A tyrosine stood out from the helical surface of the target, a DUF2383 domain-containing protein from Alphaproteobacteria, at the edge of a patch of leucine, isoleucine and valine interspersed with glycine and alanine. Facing it was a three-helix minibinder of 90 residues. All structures and binding effects described here were model predictions and should not be taken for experimental results.

Target sequence: MVTTVGTETTFEKLVQNLLILEHDAIAAYDATIERLDDPGHKQRIAEFKRDHESHVAELTRMAGASGTEAPQEGDVKQYLTTGKVALASIVGDRTILKAMSTNEIETKMAYDQASRNGVATGEARAFFQKAFVDESRHKDWMDATAAA

Starting binder: DDAEEFLEELEEDFEEFFEDEDIDIDDIIEQFPEFLKFIIKLYSILIALLRSGGVNPKQRRKIYKVMRELKELRRKFIKKFVKKLRKKLR

Computed backbone of the complex, before any changes:
Amino acid sequence: MVTTVGTETTFEKLVQNLLILEHDAIAAYDATIERLDDPGHKQRIAEFKRDHESHVAELTRMAGASGTEAPQEGDVKQYLTTGKVALASIVGDRTILKAMSTNEIETKMAYDQASRNGVATGEARAFFQKAFVDESRHKDWMDATAAA
Amino acid sequence: DDAEEFLEELEEDFEEFFEDEDIDIDDIIEQFPEFLKFIIKLYSILIALLRSGGVNPKQRRKIYKVMRELKELRRKFIKKFVKKLRKKLR
């Protein structure tokens, strides 16, 4: 799945779309925490959710600094991100983590593209690079844990 | 059941979306293909679960039930979308 988030031609739209994407991701994290059986898995996913919340906080600050409204909710993509998790729960924790890993691909790609976008400078670019590393770490853990 | 709860929430949110009298028909035309893509993708996920093995008969029956419910929901979404378009054209 290829996302175009991160390829926007203005910084303000880039930040707004990343915020929407993060809200869609957080909805899936909430669905996952609710549905996982293993307490250790729940705890680790909650830690990763806090990374997404910190991303929302920083993106919100960036939107405010540019005089742009910060989206407070996700979009219709949340039905796919949460739906994957809900359907995977029919089988169990490993399958839920596999579903979440596919959700992380999109956020990871978006931040990779944002970090290379010409509209992103200095501090913003550094943040996008850090967020990409966060998403990569989340995905790696989900993949490794689902395989164990 | 978590999967069925999700389908109920999806149906409720979809109905609110299409029942909203203030919603712009252009927004419906833009967003409806995305709803269909999500349903198709979710259906594909259920097929993948069946093909991966490791599902017991009880889980398999539940997956089939959810697949059927998802197809019915898709049919309902298309019907409401067509009805909304016909109102716009008149």
């Amino acid at each position: 799945m290829v996302t175009t988030v991160g390829t926007e031609t203005t910084f303000e739209k880039l930040v707004q779309n990343l915020l929407i994407l993060e809200h869609d991701a957080i909805a899936a994290y909430d669905a996952t925490i609710e549905r996982l059986d293993d307490p250790g898995h729940k705890q680790r996913i909650a830690e990763f959710k806090r990374d997404h919340e910190s991303h929302v906080a920083e993106l919100t600050r960036m939107a405010g600094a540019s005089g742009t409204e910060a989206p407070q909710e996700g979009d219709v993509k949340q039905y796919l991100t949460t739906g994957k998790v809900a359907l995977a729960s029919i089988v169990g924790d490993r399958t839920i983590l596999k579903a979440m890993s596919t959700n992380e691909i999109e956020t990871k790609m978006a931040y990779d593209q944002a970090s290379r976008n010409g509209v992103a400078t200095g501090e913003a670019r550094a943040f996008f690079q850090k967020a990409f590393v966060d998403e990569s770490r989340h995905k790696d853990w989900m993949d490794a844990t689902a395989a164990a | 059941d978590d999967a069925e709860e999700f389908l109920e929430e999806l149906e409720e949110d979809f109905e609110e979306f299409f029942e909203d009298e203030d919603i712009d028909i252009d927004d419906i035309i833009e967003q409806f293909p995305e709803f269909l893509k999500f349903i198709i993708k979710l259906y594909s996920i259920l097929i993948a679960l069946l093909r991966s093995g490791g599902v017991n008969p009880k889980q398999r029956r539940k997956i089939y039930k959810v697949m059927r419910e998802l197809k019915e929901l898709r049919r309902k979404f298309i019907k409401k979308f067509v009805k909304k378009l016909r109102k716009k054209l008149r």

The binder's first helix lay against that tyrosine, target Y79. Its second followed target V76, L80, K84 and L87, and its third reached target I90 and V91. Each candidate was built from the incumbent, the best design so far, and its substitutions were carried forward only if it beat that design. Substitutions always refer to the binder.

The first candidate combined F6M, L42I, I45M and L46I. In the first helix, F6 had covered target Y79, G83 and A86. In the second, L42 had touched target L80, G83 and L87, while I45 met K84 and L46 met L87. The set was predicted to destabilize the complex severely, leaving no reliable binding arrangement. All the new side chains were hydrophobic, which suggested that shape mattered as well as oiliness.

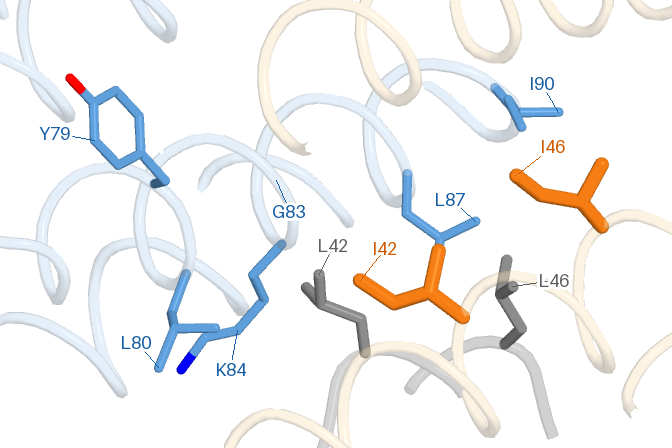
L42I and L46I near target L80, G83, K84 and L87, with old side chains in gray, new ones in orange and target residues in blue. Dashes in these pictures mark polar contacts in a single prediction; the discussion ignores those that don't recur across predictions.

F6L, D13E and L42K came next, altering both residues over target G83 and the aspartate that hydrogen-bonded to target Y79. This candidate scored far below the incumbent and could not be placed with confidence. A lysine charge among leucines was a plausible cause, though the lost ring or the longer acid could also have contributed.

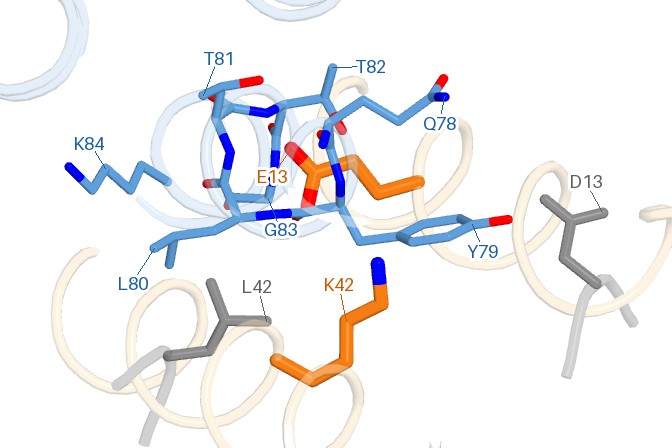
L42K and D13E, superposed on the earlier pose, near target Y79, L80 and G83.

A3N, E34Q and L42T replaced an alanine against target I90, a glutamate grazing target V76, and the central leucine. The prediction put them far behind, with no dependable docking. Threonine, shorter and more polar, probably could not cover the stretch from target L80 to L87.

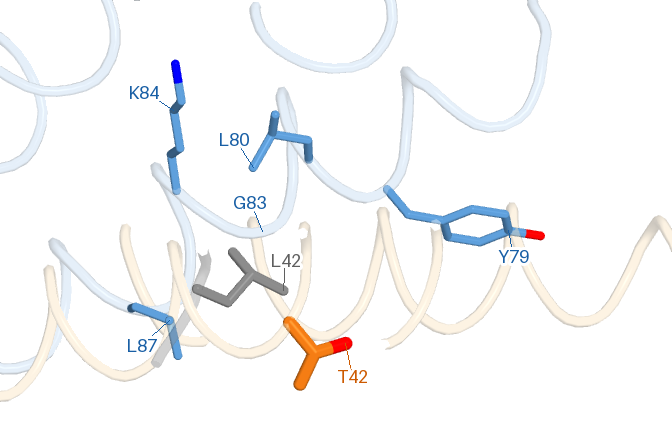
L42T, superposed on the earlier pose, near target L80, G83 and L87.

D2S, F6H and D13A all fell in the first helix, where D2 had rested against target R35, and F6 and D13 had shared target Y79. They were predicted to be very damaging, and the interface became uncertain. Alanine could not make the side-chain hydrogen bond and histidine offered a smaller, more polar ring, so the hold on the tyrosine may have suffered twice.

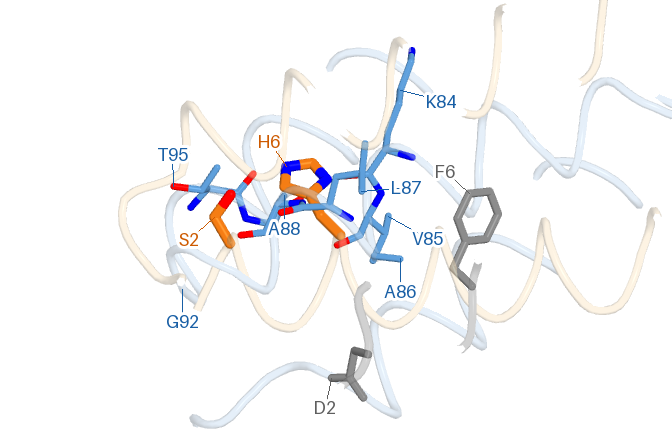
F6H and D2S, superposed on the earlier pose, with target K84, A86, L87 and A88.

Another candidate joined D2A, beside target R35, to F18I and L85Y, at positions without persistent target contacts. It was predicted to diminish binding sharply and found no trustworthy placement. The contacts offered little explanation, although the two remote substitutions might have disturbed the binder's own fold.

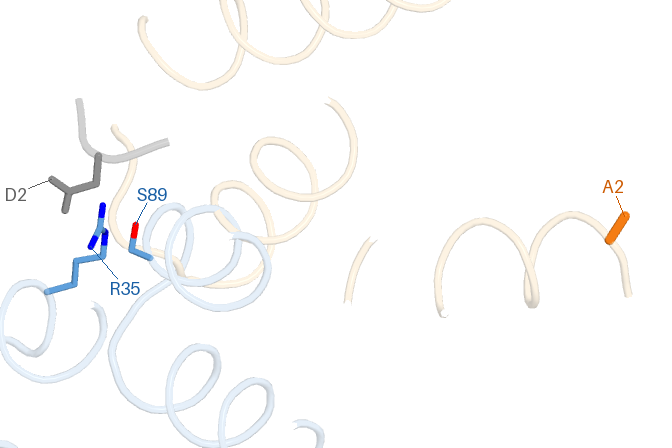
D2A, superposed on the earlier pose, near target R35 and S89.

F6H, F38L and V66G changed the ring over target G83, a second ring against target V76, K77 and L80, and a third-helix valine that skimmed target L87 and I90. The result scored far lower, its orientation unresolved. Besides giving up hydrophobic surface, it introduced a glycine that may have loosened the helix.

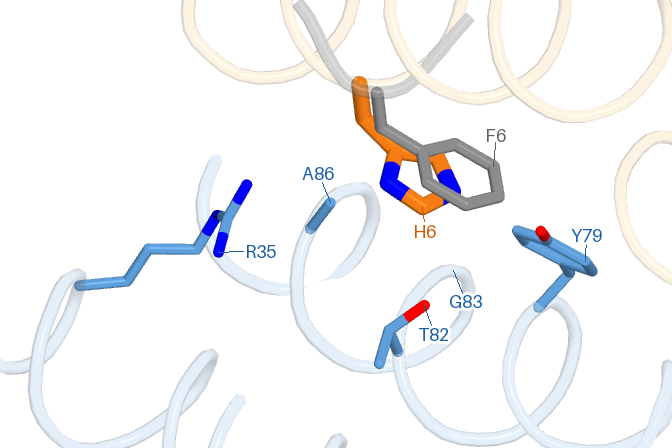
F6H near target Y79, T82, G83 and A86.

L46M, I63V and V66I were conservative substitutions. L46 had touched target L87, I63 had touched target I90, and V66 had brushed both. They came out far behind in the prediction, without a settled complex. That hinted at a close fit around these two target side chains, though the responsible substitution could not be identified.

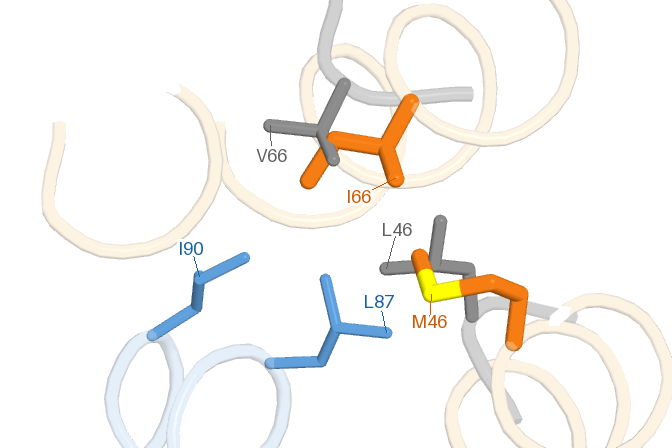
L46M and V66I near target L87 and I90.

D2A was then combined with K37D and V66T. D2 had lain against target R35, K37 had no lasting contact, and V66 sat at the fringe of target L87 and I90. The candidate scored above the starting design and became the incumbent. A2 still met R35, D37 stayed clear of the target and T66 remained marginal, so the contacts did not explain the gain. It did suggest that the earlier failure involving D2A owed more to F18I or L85Y.

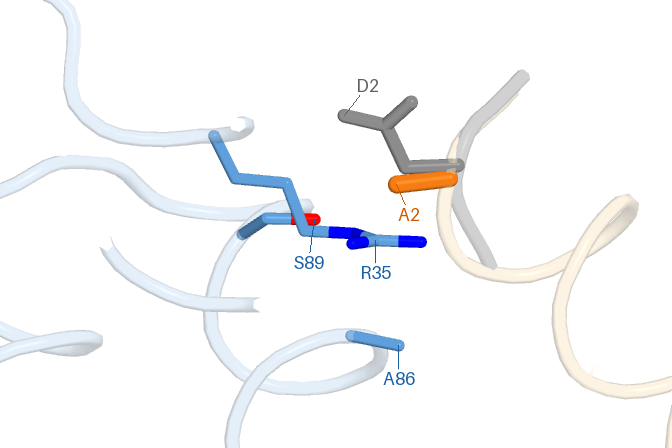
D2A near target R35, A86 and S89.

On this background came F6L, L42V, L46M and L49I. The first three positions had covered the target from Y79 to L87, and L49 had reached target V91 and T95. The prediction was a large destabilization, with no convincing binding mode. Smaller side chains at 6 and 42 probably left a gap over target G83, which had no side chain of its own to fill it.

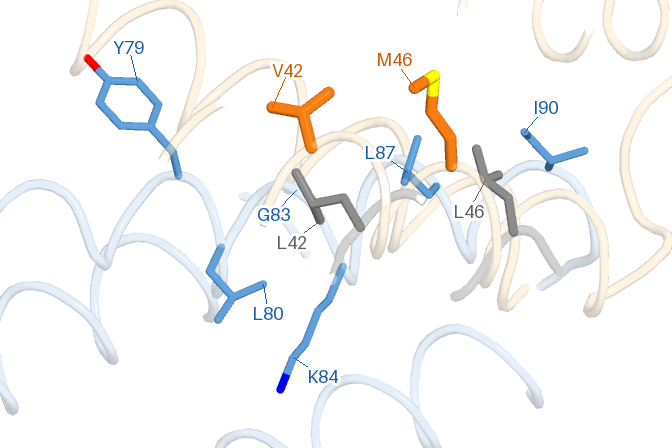
L42V and L46M, superposed on the earlier pose, near target L80, G83 and L87.

L10G, Q59H and K62I affected both flanks. L10 had leaned on target Y79, Q59 had hydrogen-bonded to the backbone of target V91, and K62 had lain along target I90. Together they were predicted to be highly damaging, and the binder's position became doubtful. Glycine removed a contact and likely weakened the helix, while histidine may not have reproduced glutamine's hydrogen-bond geometry.

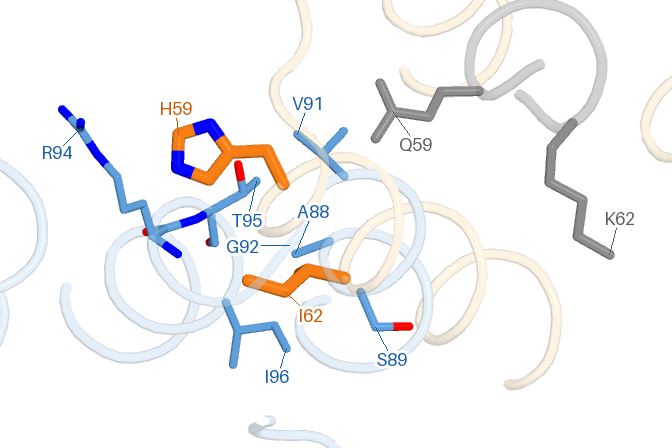
Q59H and K62I, superposed on the earlier pose, with target S89, V91, G92 and T95.

F38Y, L49M and T66D changed the ring against target V76, K77 and L80, the leucine at target V91 and T95, and the threonine skirting target L87 and I90. They were predicted to be tolerated, scoring about level with the incumbent, and were not kept. Y38 preserved the ring's contacts and D66 stayed peripheral. M49 left V91 for L87 and A88 while retaining T95. Binder A3 also picked up target L87, and Q59 picked up I90. These positions apparently had room for variation, unless opposing effects cancelled.

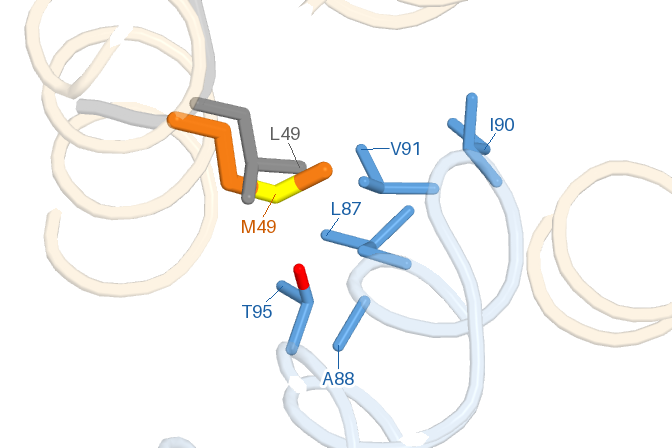
L49M near target L87, A88, V91 and T95.

L10A, F38H and L42V replaced the leucine on target Y79 and two residues that shared target L80. This candidate fell far behind in the prediction and had no well-defined interface. Each substitution reduced hydrophobic surface, which probably left too little to cover that end of the site.

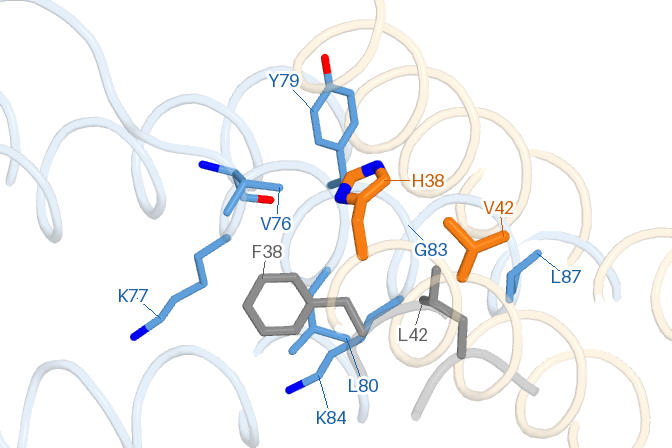
L42V and F38H, superposed on the earlier pose, near target V76, L80, G83 and L87.

F6L, L42R and K62L revisited the pair over target G83, along with the lysine on target I90. Predicted binding diminished greatly, and the model could not settle on a complex. Arginine would have brought bulk and charge to a nonpolar spot beside target K84, a likely penalty in addition to any from losing the ring.

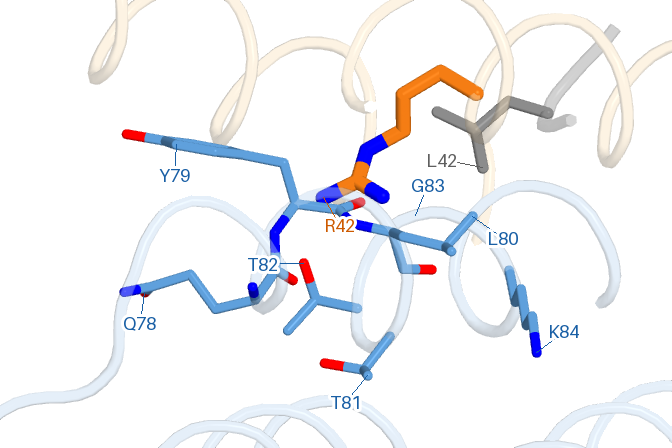
L42R, superposed on the earlier pose, near target L80, G83 and K84.

F6L was also tried with F35L and L49Y. F6 had covered target Y79, G83 and A86, F35 had lightly met target V76 and Y79, and L49 had touched target V91 and T95. The candidate scored far below the incumbent, with no credible placement. L42 was intact this time, which strengthened the suspicion that F6 mattered, although tyrosine might also have crowded position 49.

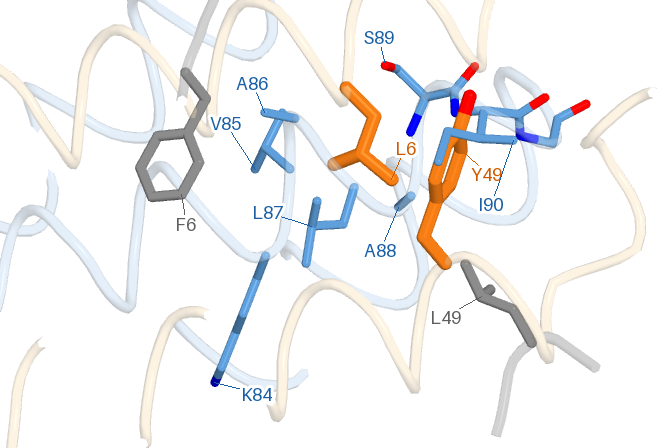
F6L and L49Y, superposed on the earlier pose, with target A86, L87, I90 and V91.

E34Q, K41Q, I45V and G54E lay along the second helix and the following loop. Binder E34 had grazed target V76, K41 had rested on target L80 and I45 on target K84, while G54 had no stable partner. The combination was predicted to be advantageous and became the incumbent. Q34, Q41 and V45 kept the same partners, E54 made no consistent contact, and binder L49 added target A88. Removing a positive charge near target K77 and K84 may have helped, or the smaller valine may have let the helix sit closer, but neither effect was isolated.

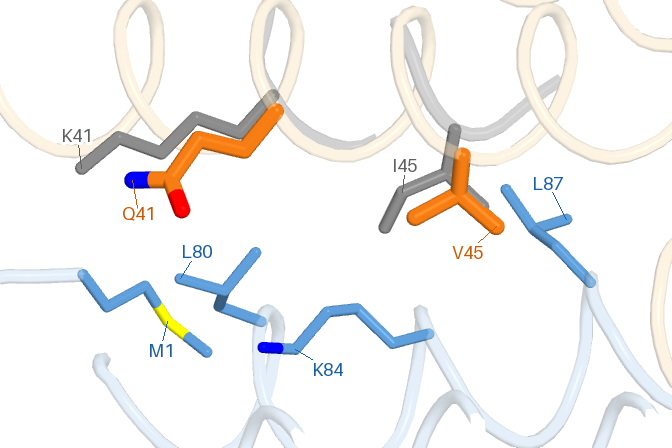
I45V and K41Q near target L80, K84 and L87.

A3P, F38I and L49M followed. A3 had touched target I90, F38 had touched target V76, K77 and L80, and L49 had touched target A88, V91 and T95. Predicted to stabilize the complex, this candidate took over as incumbent. P3 kept I90, near the start of a helix where proline is readily accommodated. I38 exchanged K77 for Y79, and M49 settled on L87 and A88. Binder Q34 met target V76 more firmly and Q59 gained target I90, although F35 lost target Y79 and E5 lay near the like-charged target E34. A snugger hydrophobic fit was plausible, but L49M had also appeared in a neutral candidate and could not be credited alone.

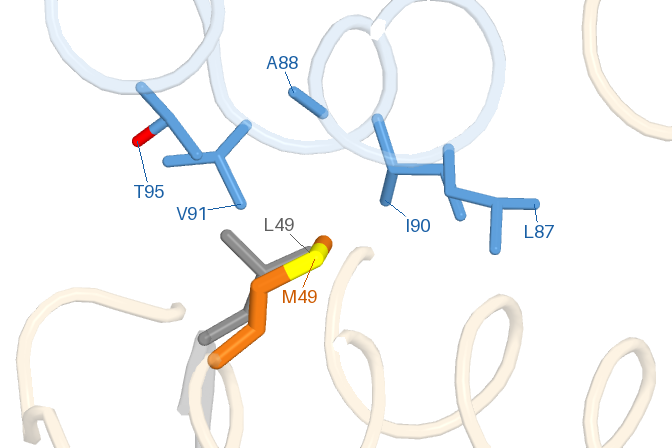
L49M near target L87, A88, I90 and V91.

F35A, I38T, M49K and K62E altered residues touching, respectively, target V76, the V76–Y79–L80 cluster, L87 and A88, and I90. They were predicted to destabilize the complex heavily, and no reliable arrangement emerged. Smaller or more polar side chains probably weakened both ends of the hydrophobic patch at once.

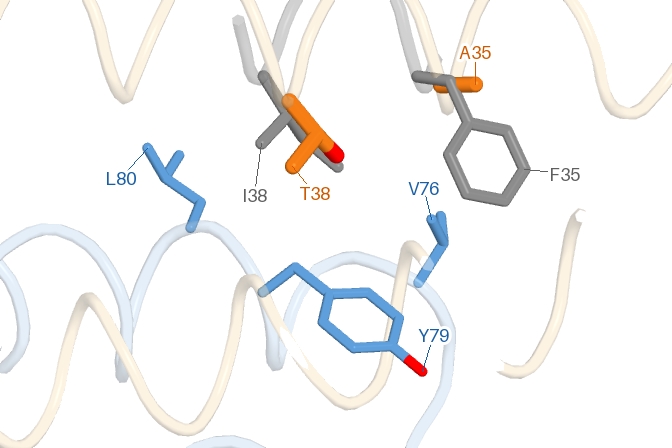
I38T and F35A, superposed on the earlier pose, near target V76, Y79 and L80.

The best design overall therefore carried D2A, A3P, E34Q, K37D, F38I, K41Q, I45V, L49M, G54E and V66T. It scored far above the start, with a confidently predicted interface. Its model also showed a salt bridge from binder E54 to target K98, which had not been evident when G54E was introduced.

Final binder: DAPEEFLEELEEDFEEFFEDEDIDIDDIIEQFPQFLDIIIQLYSVLIAMLRSGEVNPKQRRKIYKTMRELKELRRKFIKKFVKKLRKKLR

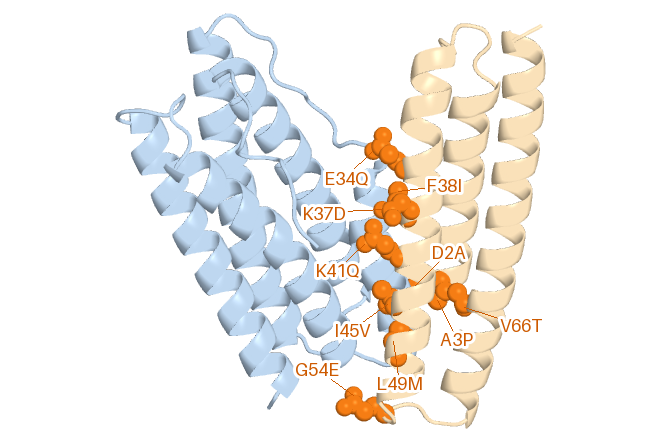
The whole final complex, with the target in pale blue, the binder in pale orange and side chains that differ from the start as orange spheres.

What the predictions favored on this target was close hydrophobic cover from V76 to I90. At the center, that meant binder F6 over target Y79, G83 and A86, and binder L42 over target L80, G83 and L87. Every candidate that changed either fell far behind, though always with other substitutions present. The same held for L10 and the hydrogen-bonding D13 at target Y79, L46 at target L87, and Q59, K62 and I63 around target I90 and V91, all of which seemed best retained.

The gains came around that core. The predictions favored a substantial hydrophobic residue at binder position 38, with isoleucine in the best design and tyrosine tolerated, along with valine at 45 and methionine or leucine at 49. Polar side chains suited the rim at 34, 41, 54 and 66. The changes to avoid, on this computed evidence, were charge or shortening at 42, loss of the phenyl ring at 6, small polar residues at 38, glycine within the helices, and any assumption that one hydrophobic residue could stand in for another at the center of the site.